Editing a minibinder against an FCB group phosphoesterase

The target is a phosphoesterase from the FCB group.

Target sequence: MLIGVISDTHGLLDQKVEERFAGVDLILHGGDVGGRDILERLSGSAPVCAVRGNVDAGDRECSSLPESLLITVGGAHIYMTHIFTPCRDGIVGDDAHGARVVVFGHSHQQYLEDYDDVLYFNPASAGRKRFANPRSVGIMEVADGAVKARFLSLE

Starting binder sequence: MRIYEQQEVIIRAAEGAEVEKVDIDLKNKIIILELRVPKTKESLENLEEMIRAFEALGAEVELVEDREDYLILRVIVDEEKMEKALEEQQ

Modelled complex:
Amino acid sequence: MLIGVISDTHGLLDQKVEERFAGVDLILHGGDVGGRDILERLSGSAPVCAVRGNVDAGDRECSSLPESLLITVGGAHIYMTHIFTPCRDGIVGDDAHGARVVVFGHSHQQYLEDYDDVLYFNPASAGRKRFANPRSVGIMEVADGAVKARFLSLE
Amino acid sequence: MRIYEQQEVIIRAAEGAEVEKVDIDLKNKIIILELRVPKTKESLENLEEMIRAFEALGAEVELVEDREDYLILRVIVDEEKMEKALEEQQ
């Protein structure tokens, strides 16, 4: 199973995203969507699961998105929430809820680390470029509970 | 294509409770919520209406825990039944 991972679009869906997500079976949006039209356009590529981010709480239809999701797919549990602090190296982080993968956003920074059998994955921002932060999406492959992930640049 | 819209409908129906967990089983097309309902006069007065709203969506509502200060409800939503229920409201 091939999963597209995108976050922090902030009302802009880069034209390259459709190409990057060609052939994915599912799209996960880690929050800060910036408008329902983003979800509608992504749905043309694959089914979309999304969580609410900081900017989605206002007067947009996205305010009705859940704060977090636990998704069971490909024999793996995926926990998705917008703001997340990984639990690593003696740092007390947020609860991963028994998931194999945590998908998150918010920081606009790429994060991909596997600690104690939990893969922490932030695909960075797919929105407008801000400072030196890379613009990217993610691809995640899930089979029989095994998970692999990588970034796909939007530059 | 319609999963995020289903999530929105379900979260709106849960107004008046704290959503503790949302589990999505894509294979079986089932969404499971665990809701925490405080034992306050307001929340309990709204509880019957909330249950009827979920049942109108074709959902099953189950009491899982009855604690001194709150209830835990499990709501099981079959995506196909919910879509039928929404179409019939037209």
């Amino acid at each position: 199973m091939l999963i597209g991972v995108i976050s922090d679009t902030h009302g802009l869906l880069d034209q390259k995203v459709e190409e990057r997500f060609a052939g994915v079976d599912l799209i996960l949006h880690g929050g800060d969507v910036g408008g329902r039209d983003i979800l509608e356009r992504l749905s043309g590529s694959a089914p979309v699961c999304a969580v609410r981010g900081n900017v989605d709480a206002g007067d947009r239809e996205c305010s009705s998105l859940p704060e977090s999701l636990l998704i069971t797919v490909g024999g793996a549990h995926i926990y998705m929430t917008h703001i997340f602090t990984p639990c690593r190296d003696g740092i007390v982080g947020d609860d991963a809820h028994g998931a194999r993968v945590v998908v998150f956003g918010h920081s606009h920074q790429q994060y991909l680390e596997d600690y104690d059998d939990v893969l922490y994955f932030n695909p960075a921002s797919a929105g407008r470029k801000r400072f030196a932060n890379p613009r990217s999406v993610g691809i995640m492959e899930v089979a029989d509970g095994a998970v692999k992930a990588r970034f796909l640049s939007l530059e | 294509m319609r999963i995020y819209e289903q999530q929105e409908v379900i979260i709106r129906a849960a107004e008046g409770a704290e959503v503790e967990k949302v589990d999505i089983d894509l294979k079986n097309k089932i969404i499971i919520l665990e809701l925490r309902v405080p034992k306050t006069k307001e929340s309990l007065e709204n509880l019957e209406e909330m249950i009827r709203a979920f049942e109108a969506l074709g959902a099953e509502v189950e009491l899982v825990e009855d604690r001194e200060d709150y209830l835990i409800l499990r709501v099981i939503v079959d995506e196909e039944k919910m879509e039928k229920a929404l179409e019939e409201q037209q």

All structures and outcomes here are computed predictions, plausible but not verified by measurement.

Round 1 examines binding with L to P at position 33, in the binder's second strand, and the predicted result is a gain over the starting design. Neither residue holds a steady contact with the target. Elsewhere, binder E20 gains a backbone hydrogen bond to target L70, and binder V22 and I24 meet target I71 and V73 respectively, while binder I11 leaves target P66. The proline may act indirectly, by changing how the first strand lies against the target. This variant becomes the incumbent, the design on which edits are made.

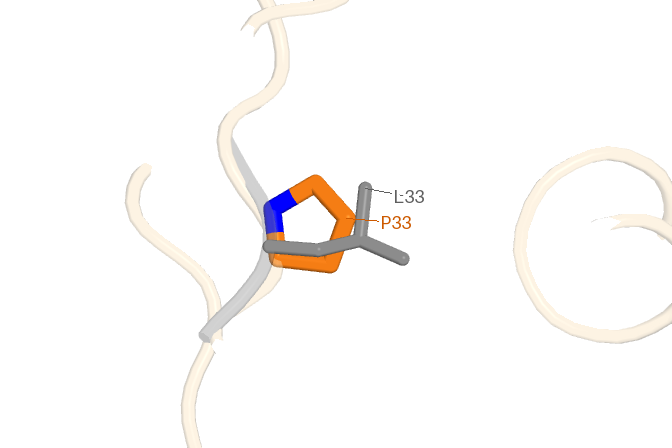
L to P at position 33, with the old binder overlaid on the new pose, the old side chain gray and the new orange; target residues, blue in close-ups, are too distant to appear. Each close-up shows one of several predicted models, with close polar atoms joined by dashes; the text counts only contacts that most of the models share.

In round 2, the binder bearing V to I at position 22, in the first strand, is predicted to perform like the incumbent. Isoleucine keeps the backbone hydrogen bonds to target L70 and T72 and the contact with L69, but loses I71. Both side chains suit a strand, which may explain why the pairing survives. The edit is dropped.

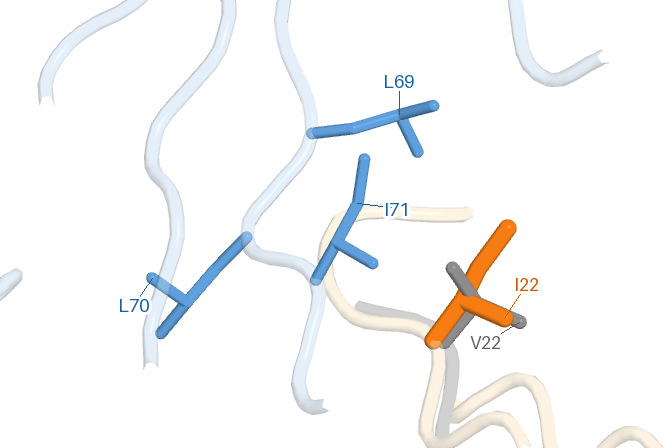
V to I at position 22, with target L69, L70 and I71.

Round 3 enters I to D at position 3 and I to Y at position 11, both in the first helix: no predicted change from the incumbent. Binder I3 lies against target P47, V48 and C49, whereas aspartate keeps only P47. The larger Y11 reaches beyond target S64 to L65 and P66, and binder Y4 loses target S43. Gains and losses may cancel, though the round does not separate them. Neither edit is kept.

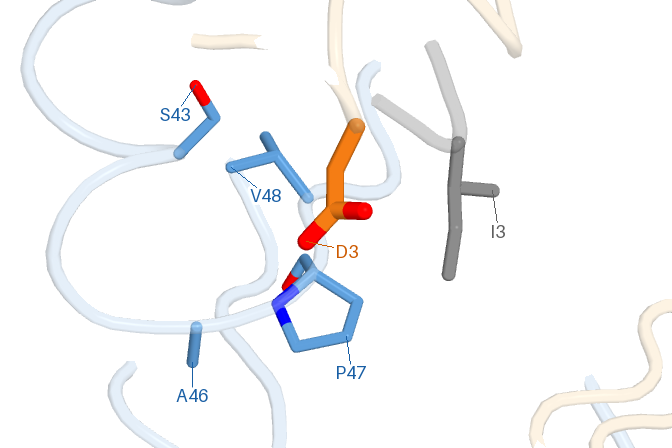
I to D at position 3, with the old binder overlaid on the new pose, beside target S43, A46, P47 and V48.

As for round 4, E to K at position 5 in the first helix, the binder is expected to bind about as well as before. The incumbent's glutamate has no lasting partner on the target, while lysine forms a salt bridge with target E40. Such pairs often yield little when water competes for the charges. E5 stays.

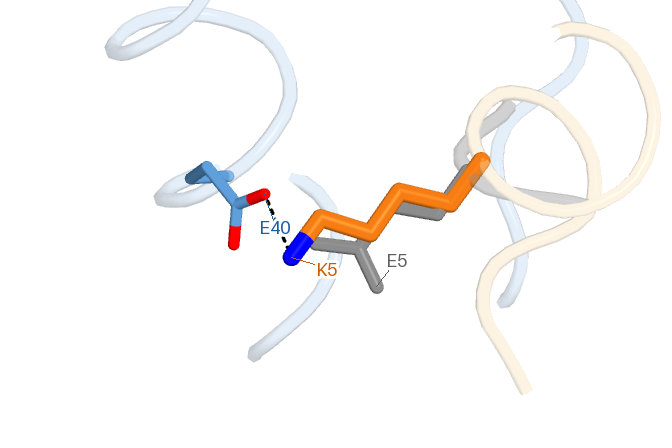
E to K at position 5, with target E40.

Round 5 examines K to S at position 21 and I to V at position 24, in the first strand, with Q to A at position 89, in the third helix, and predicts a loss relative to the incumbent. Beforehand, binder K21 rests on target L70, binder I24 sits against target L26 and V73 and hydrogen-bonds to the T72 backbone, and binder Q89 makes no steady contact. The variant cannot be placed reliably on the target. Shortening the strand's side chains is a plausible cause, but no single edit can be blamed. All are discarded.

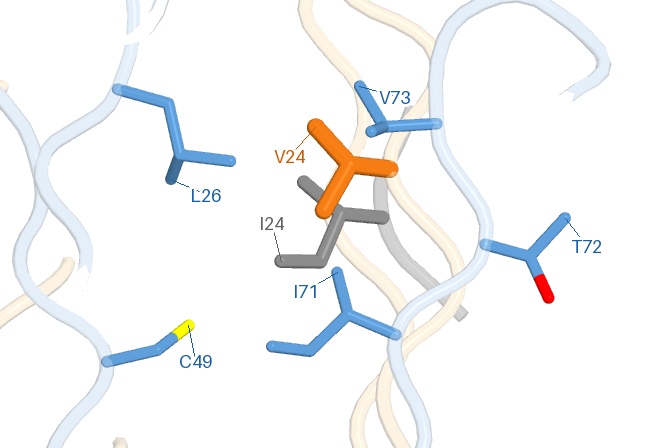
I to V at position 24, with target L26, C49, I71, T72 and V73.

In round 6, the binder bearing I to R at position 24 and L to I at position 26, in the following loop, is predicted to fall far short of the incumbent. The original I24 contacts target L26 and V73, and the binder's own L26 contacts target M1, D25 and V73. No dependable bound arrangement emerges for the variant. A charge probably fits poorly on this largely nonpolar patch, although the loop edit may contribute. Neither is kept.

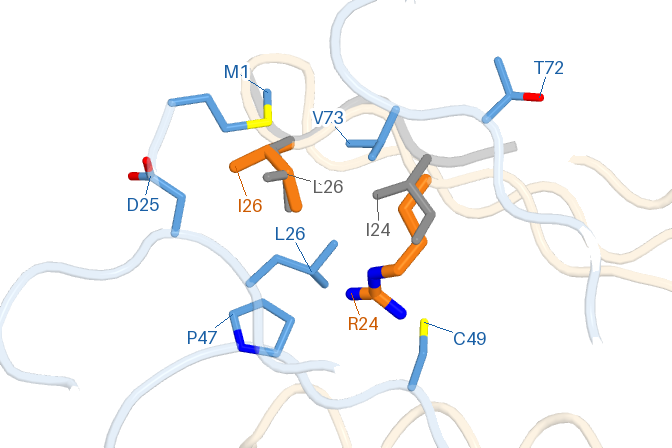
I to R at position 24 and L to I at position 26, overlaid on the earlier pose, with target residues including M1, D25, L26 and V73.

Round 7 enters Y to F at position 4 and I to H at position 11, both in the first helix: predicted binding is level with the incumbent. Binder Y4 contacts target L39, E40 and S43 and makes a backbone hydrogen bond with V48. F4 trades target S43 for R36 and lacks that bond, while H11 touches target S64 just as isoleucine does. The incumbent stands.

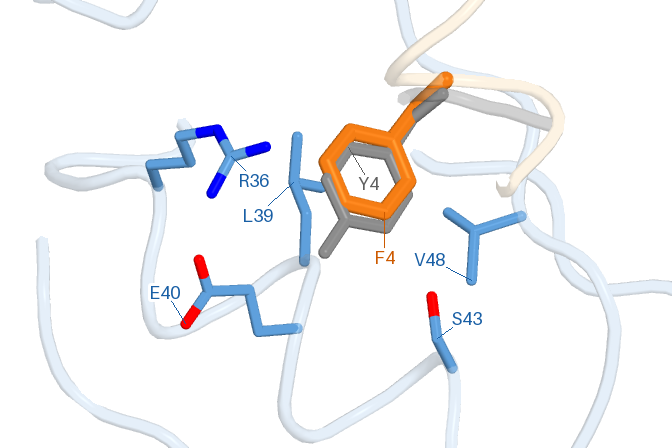
Y to F at position 4, with target R36, L39, E40, S43 and V48.

As for round 8, I to K at position 24, the binder ends up with far worse predicted binding. Isoleucine fits against target L26 and V73, whereas the lysine variant has no trustworthy placement. This edit stands alone, so it strengthens the inference that the patch rejects a positive charge, which is costly to remove from water. It is dropped.

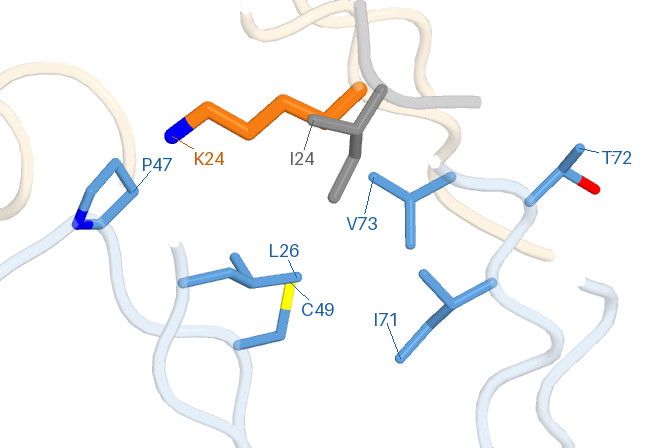
I to K at position 24, overlaid on the earlier pose, with target residues including L26, I71, T72 and V73.

Round 9 examines Y to F at position 4 with I to V at position 24, and the computed result is a loss relative to the incumbent. F4 keeps target L39 and the backbone bond to V48, and exchanges E40 and S43 for packing against R36, V48 and L65. V24 retains target V73 and the bond to T72 but no longer reaches target L26. That lost reach may be the cost, though both sites change together. The pair is discarded.

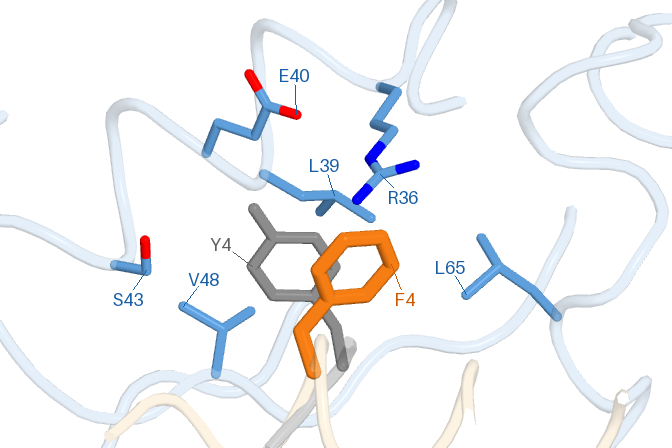
Y to F at position 4, with target R36, L39, E40, S43, V48 and L65.

In round 10, the binder bearing only Y to F at position 4 is predicted to outperform the incumbent. The ring again leaves target E40 and S43 to lie among R36, L39, V48 and L65, with the V48 backbone bond intact. Losing the hydroxyl plausibly suits these more hydrophobic surroundings. The result points to V24 as the liability in round 9 and suggests that H11 offsets the benefit in round 7. F4 is carried forward.

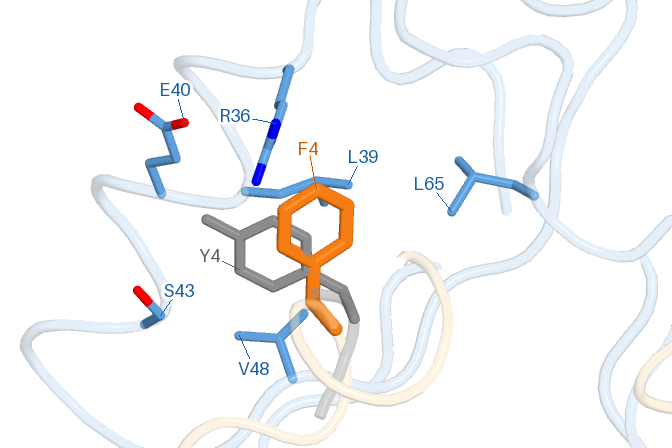
Y to F at position 4, among target R36, L39, E40, S43, V48 and L65.

Round 11 enters I to L at position 3, I to F at position 11 and I to L at position 24: a predicted improvement on the incumbent. Both leucines keep their predecessors' partners, target P47, V48 and C49 for L3, and target L26, I71, V73 and the T72 backbone for L24. Position 11 shifts from target S64 and L65 to P66 and L69, a nonpolar surface suited to a ring. Binder R2 gains target E40, binder E8 hydrogen-bonds to target S64, and binder L26 meets target L26. Meanwhile, binder E20 loses its backbone bond to target L70, and binder V22 its packing against target L69 and I71. Credit cannot be divided among the edits, and all three are kept.

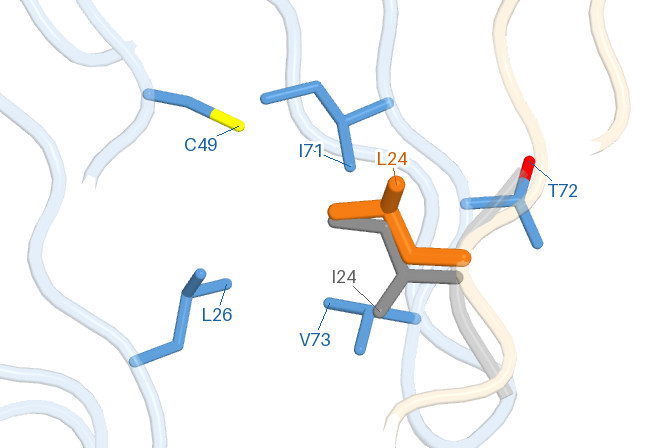
I to L at position 24, with target L26, C49, I71, T72 and V73.

As for round 12, K to V at position 21 and E to T at position 34, in the first and second strands, the binder is expected to bind better. V21 leans on target L70 as lysine does, and position 34 has no steady target contact either way, so the contacts do not explain the gain. Valine and threonine both favor strands and might steady the binder's sheet. Both join the incumbent.

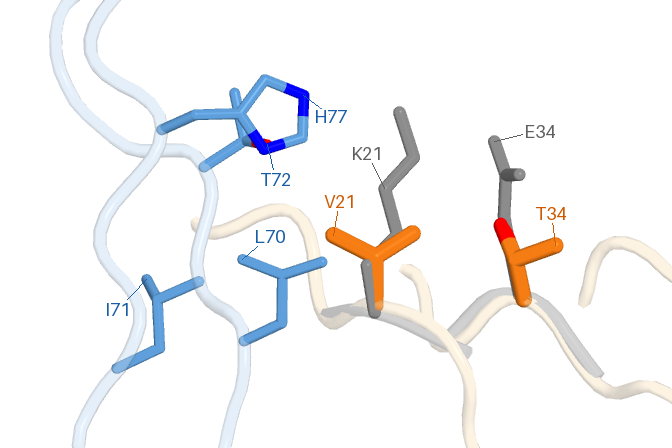
K to V at position 21 and E to T at position 34, with target L70, I71, T72 and H77.

Round 13 examines R to N at position 2, just before the first helix, and the prediction is parity with the incumbent. Asparagine keeps target S43 but loses E40. Binder F4 gains packing against target V48, binder E5 approaches the like-charged target E40, and binder Q7 loses both target P66 and its hydrogen bond to the A50 backbone. These shifts appear to have little net effect, and R2 stays.

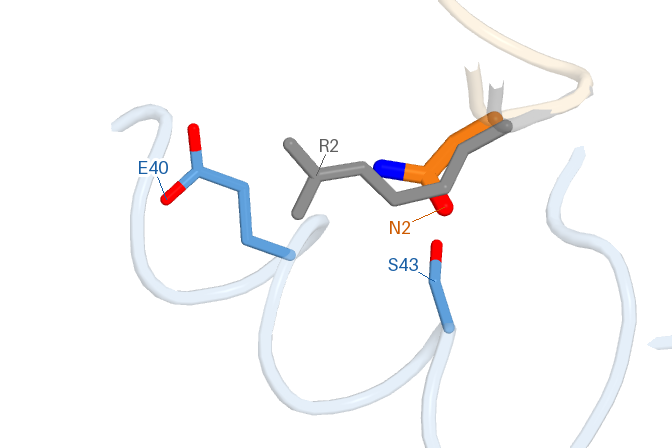
R to N at position 2, with target E40 and S43.

In round 14, the binder bearing L to V at position 24 is predicted to underperform the incumbent. Valine holds target I71, V73 and the backbone bond to T72, but loses target L26, and a regained contact between binder V22 and target L69 does not compensate. As in round 9, valine seems too short to span the patch. L24 stays.

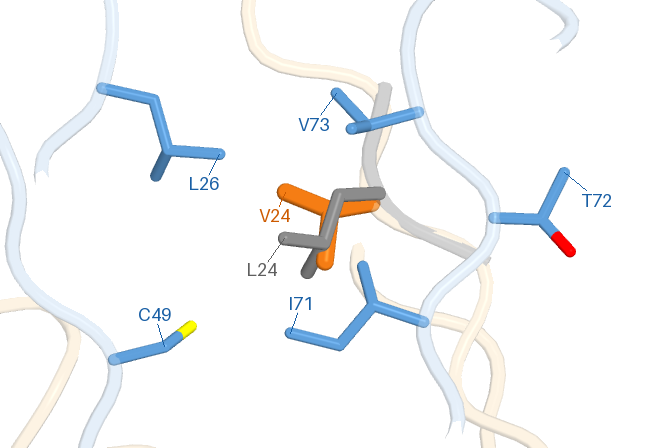
L to V at position 24, with target L26, C49, I71, T72 and V73.

Round 15 enters R to K at position 12, in the first helix, and V to I at position 22: no change in modelled binding. Neither residue at position 12 engages the target steadily. I22 preserves the backbone bonds to target L70 and T72 and adds L69, while binder V21 picks up target I71. As in round 2, the larger side chain brings no evident advantage. Neither edit is kept.

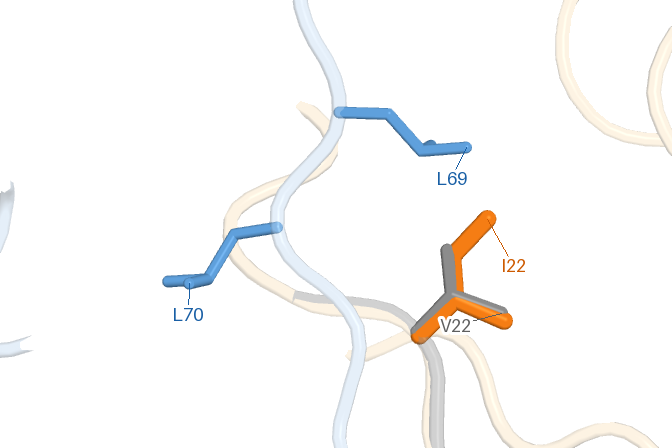
V to I at position 22, with target L69 and L70.

As for round 16, E to Q at position 20 in the first strand, predicted binding ends up about where it was. Both residues only graze target L70, so the charge probably matters little here. The edit is dropped.

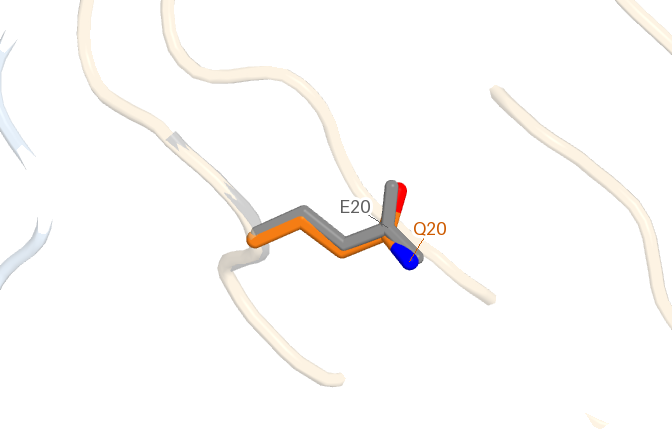
E to Q at position 20, with no target residue near enough to be drawn.

The best design overall is the incumbent from round 12, predicted to bind far better than the start, with a confidently modelled interface. Its new residues are L3, F4, F11, V21, L24, P33 and T34.

Final binder sequence: MRLFEQQEVIFRAAEGAEVEVVDLDLKNKIIIPTLRVPKTKESLENLEEMIRAFEALGAEVELVEDREDYLILRVIVDEEKMEKALEEQQ

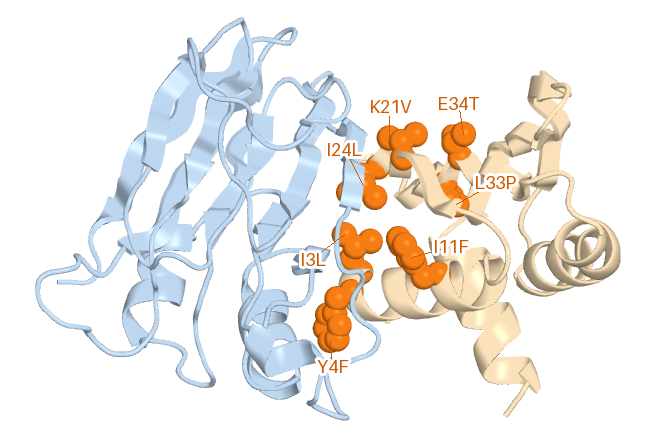
The final complex, with the target pale blue, the binder pale orange and side chains that differ from the start as orange spheres.

The predictions favor a binder that holds this target with a helix and a strand. On the helix, they favor an aliphatic side chain at position 3 over target P47 to C49, and phenylalanine over tyrosine at position 4, beside target R36 and L39. F11 covers target P66 and L69, though its benefit is seen only alongside other edits. Polar contacts accompany these: binder E5 and E8 form salt bridges with target R36, and binder Q7 bonds to the backbone of target A50.

On the strand, the predictions favor backbone pairing of positions 22 and 24 with target L70 and T72, with valine sufficient at 22. P33, and V21 together with T34, also help, perhaps through the binder's fold. Changing the charge at positions 2, 5 or 20 offers no predicted gain. The clearest preference is at position 24, for a leucine or isoleucine long enough to reach target L26 as well as V73. The choices to avoid there are the shorter valine and, above all, a positively charged side chain.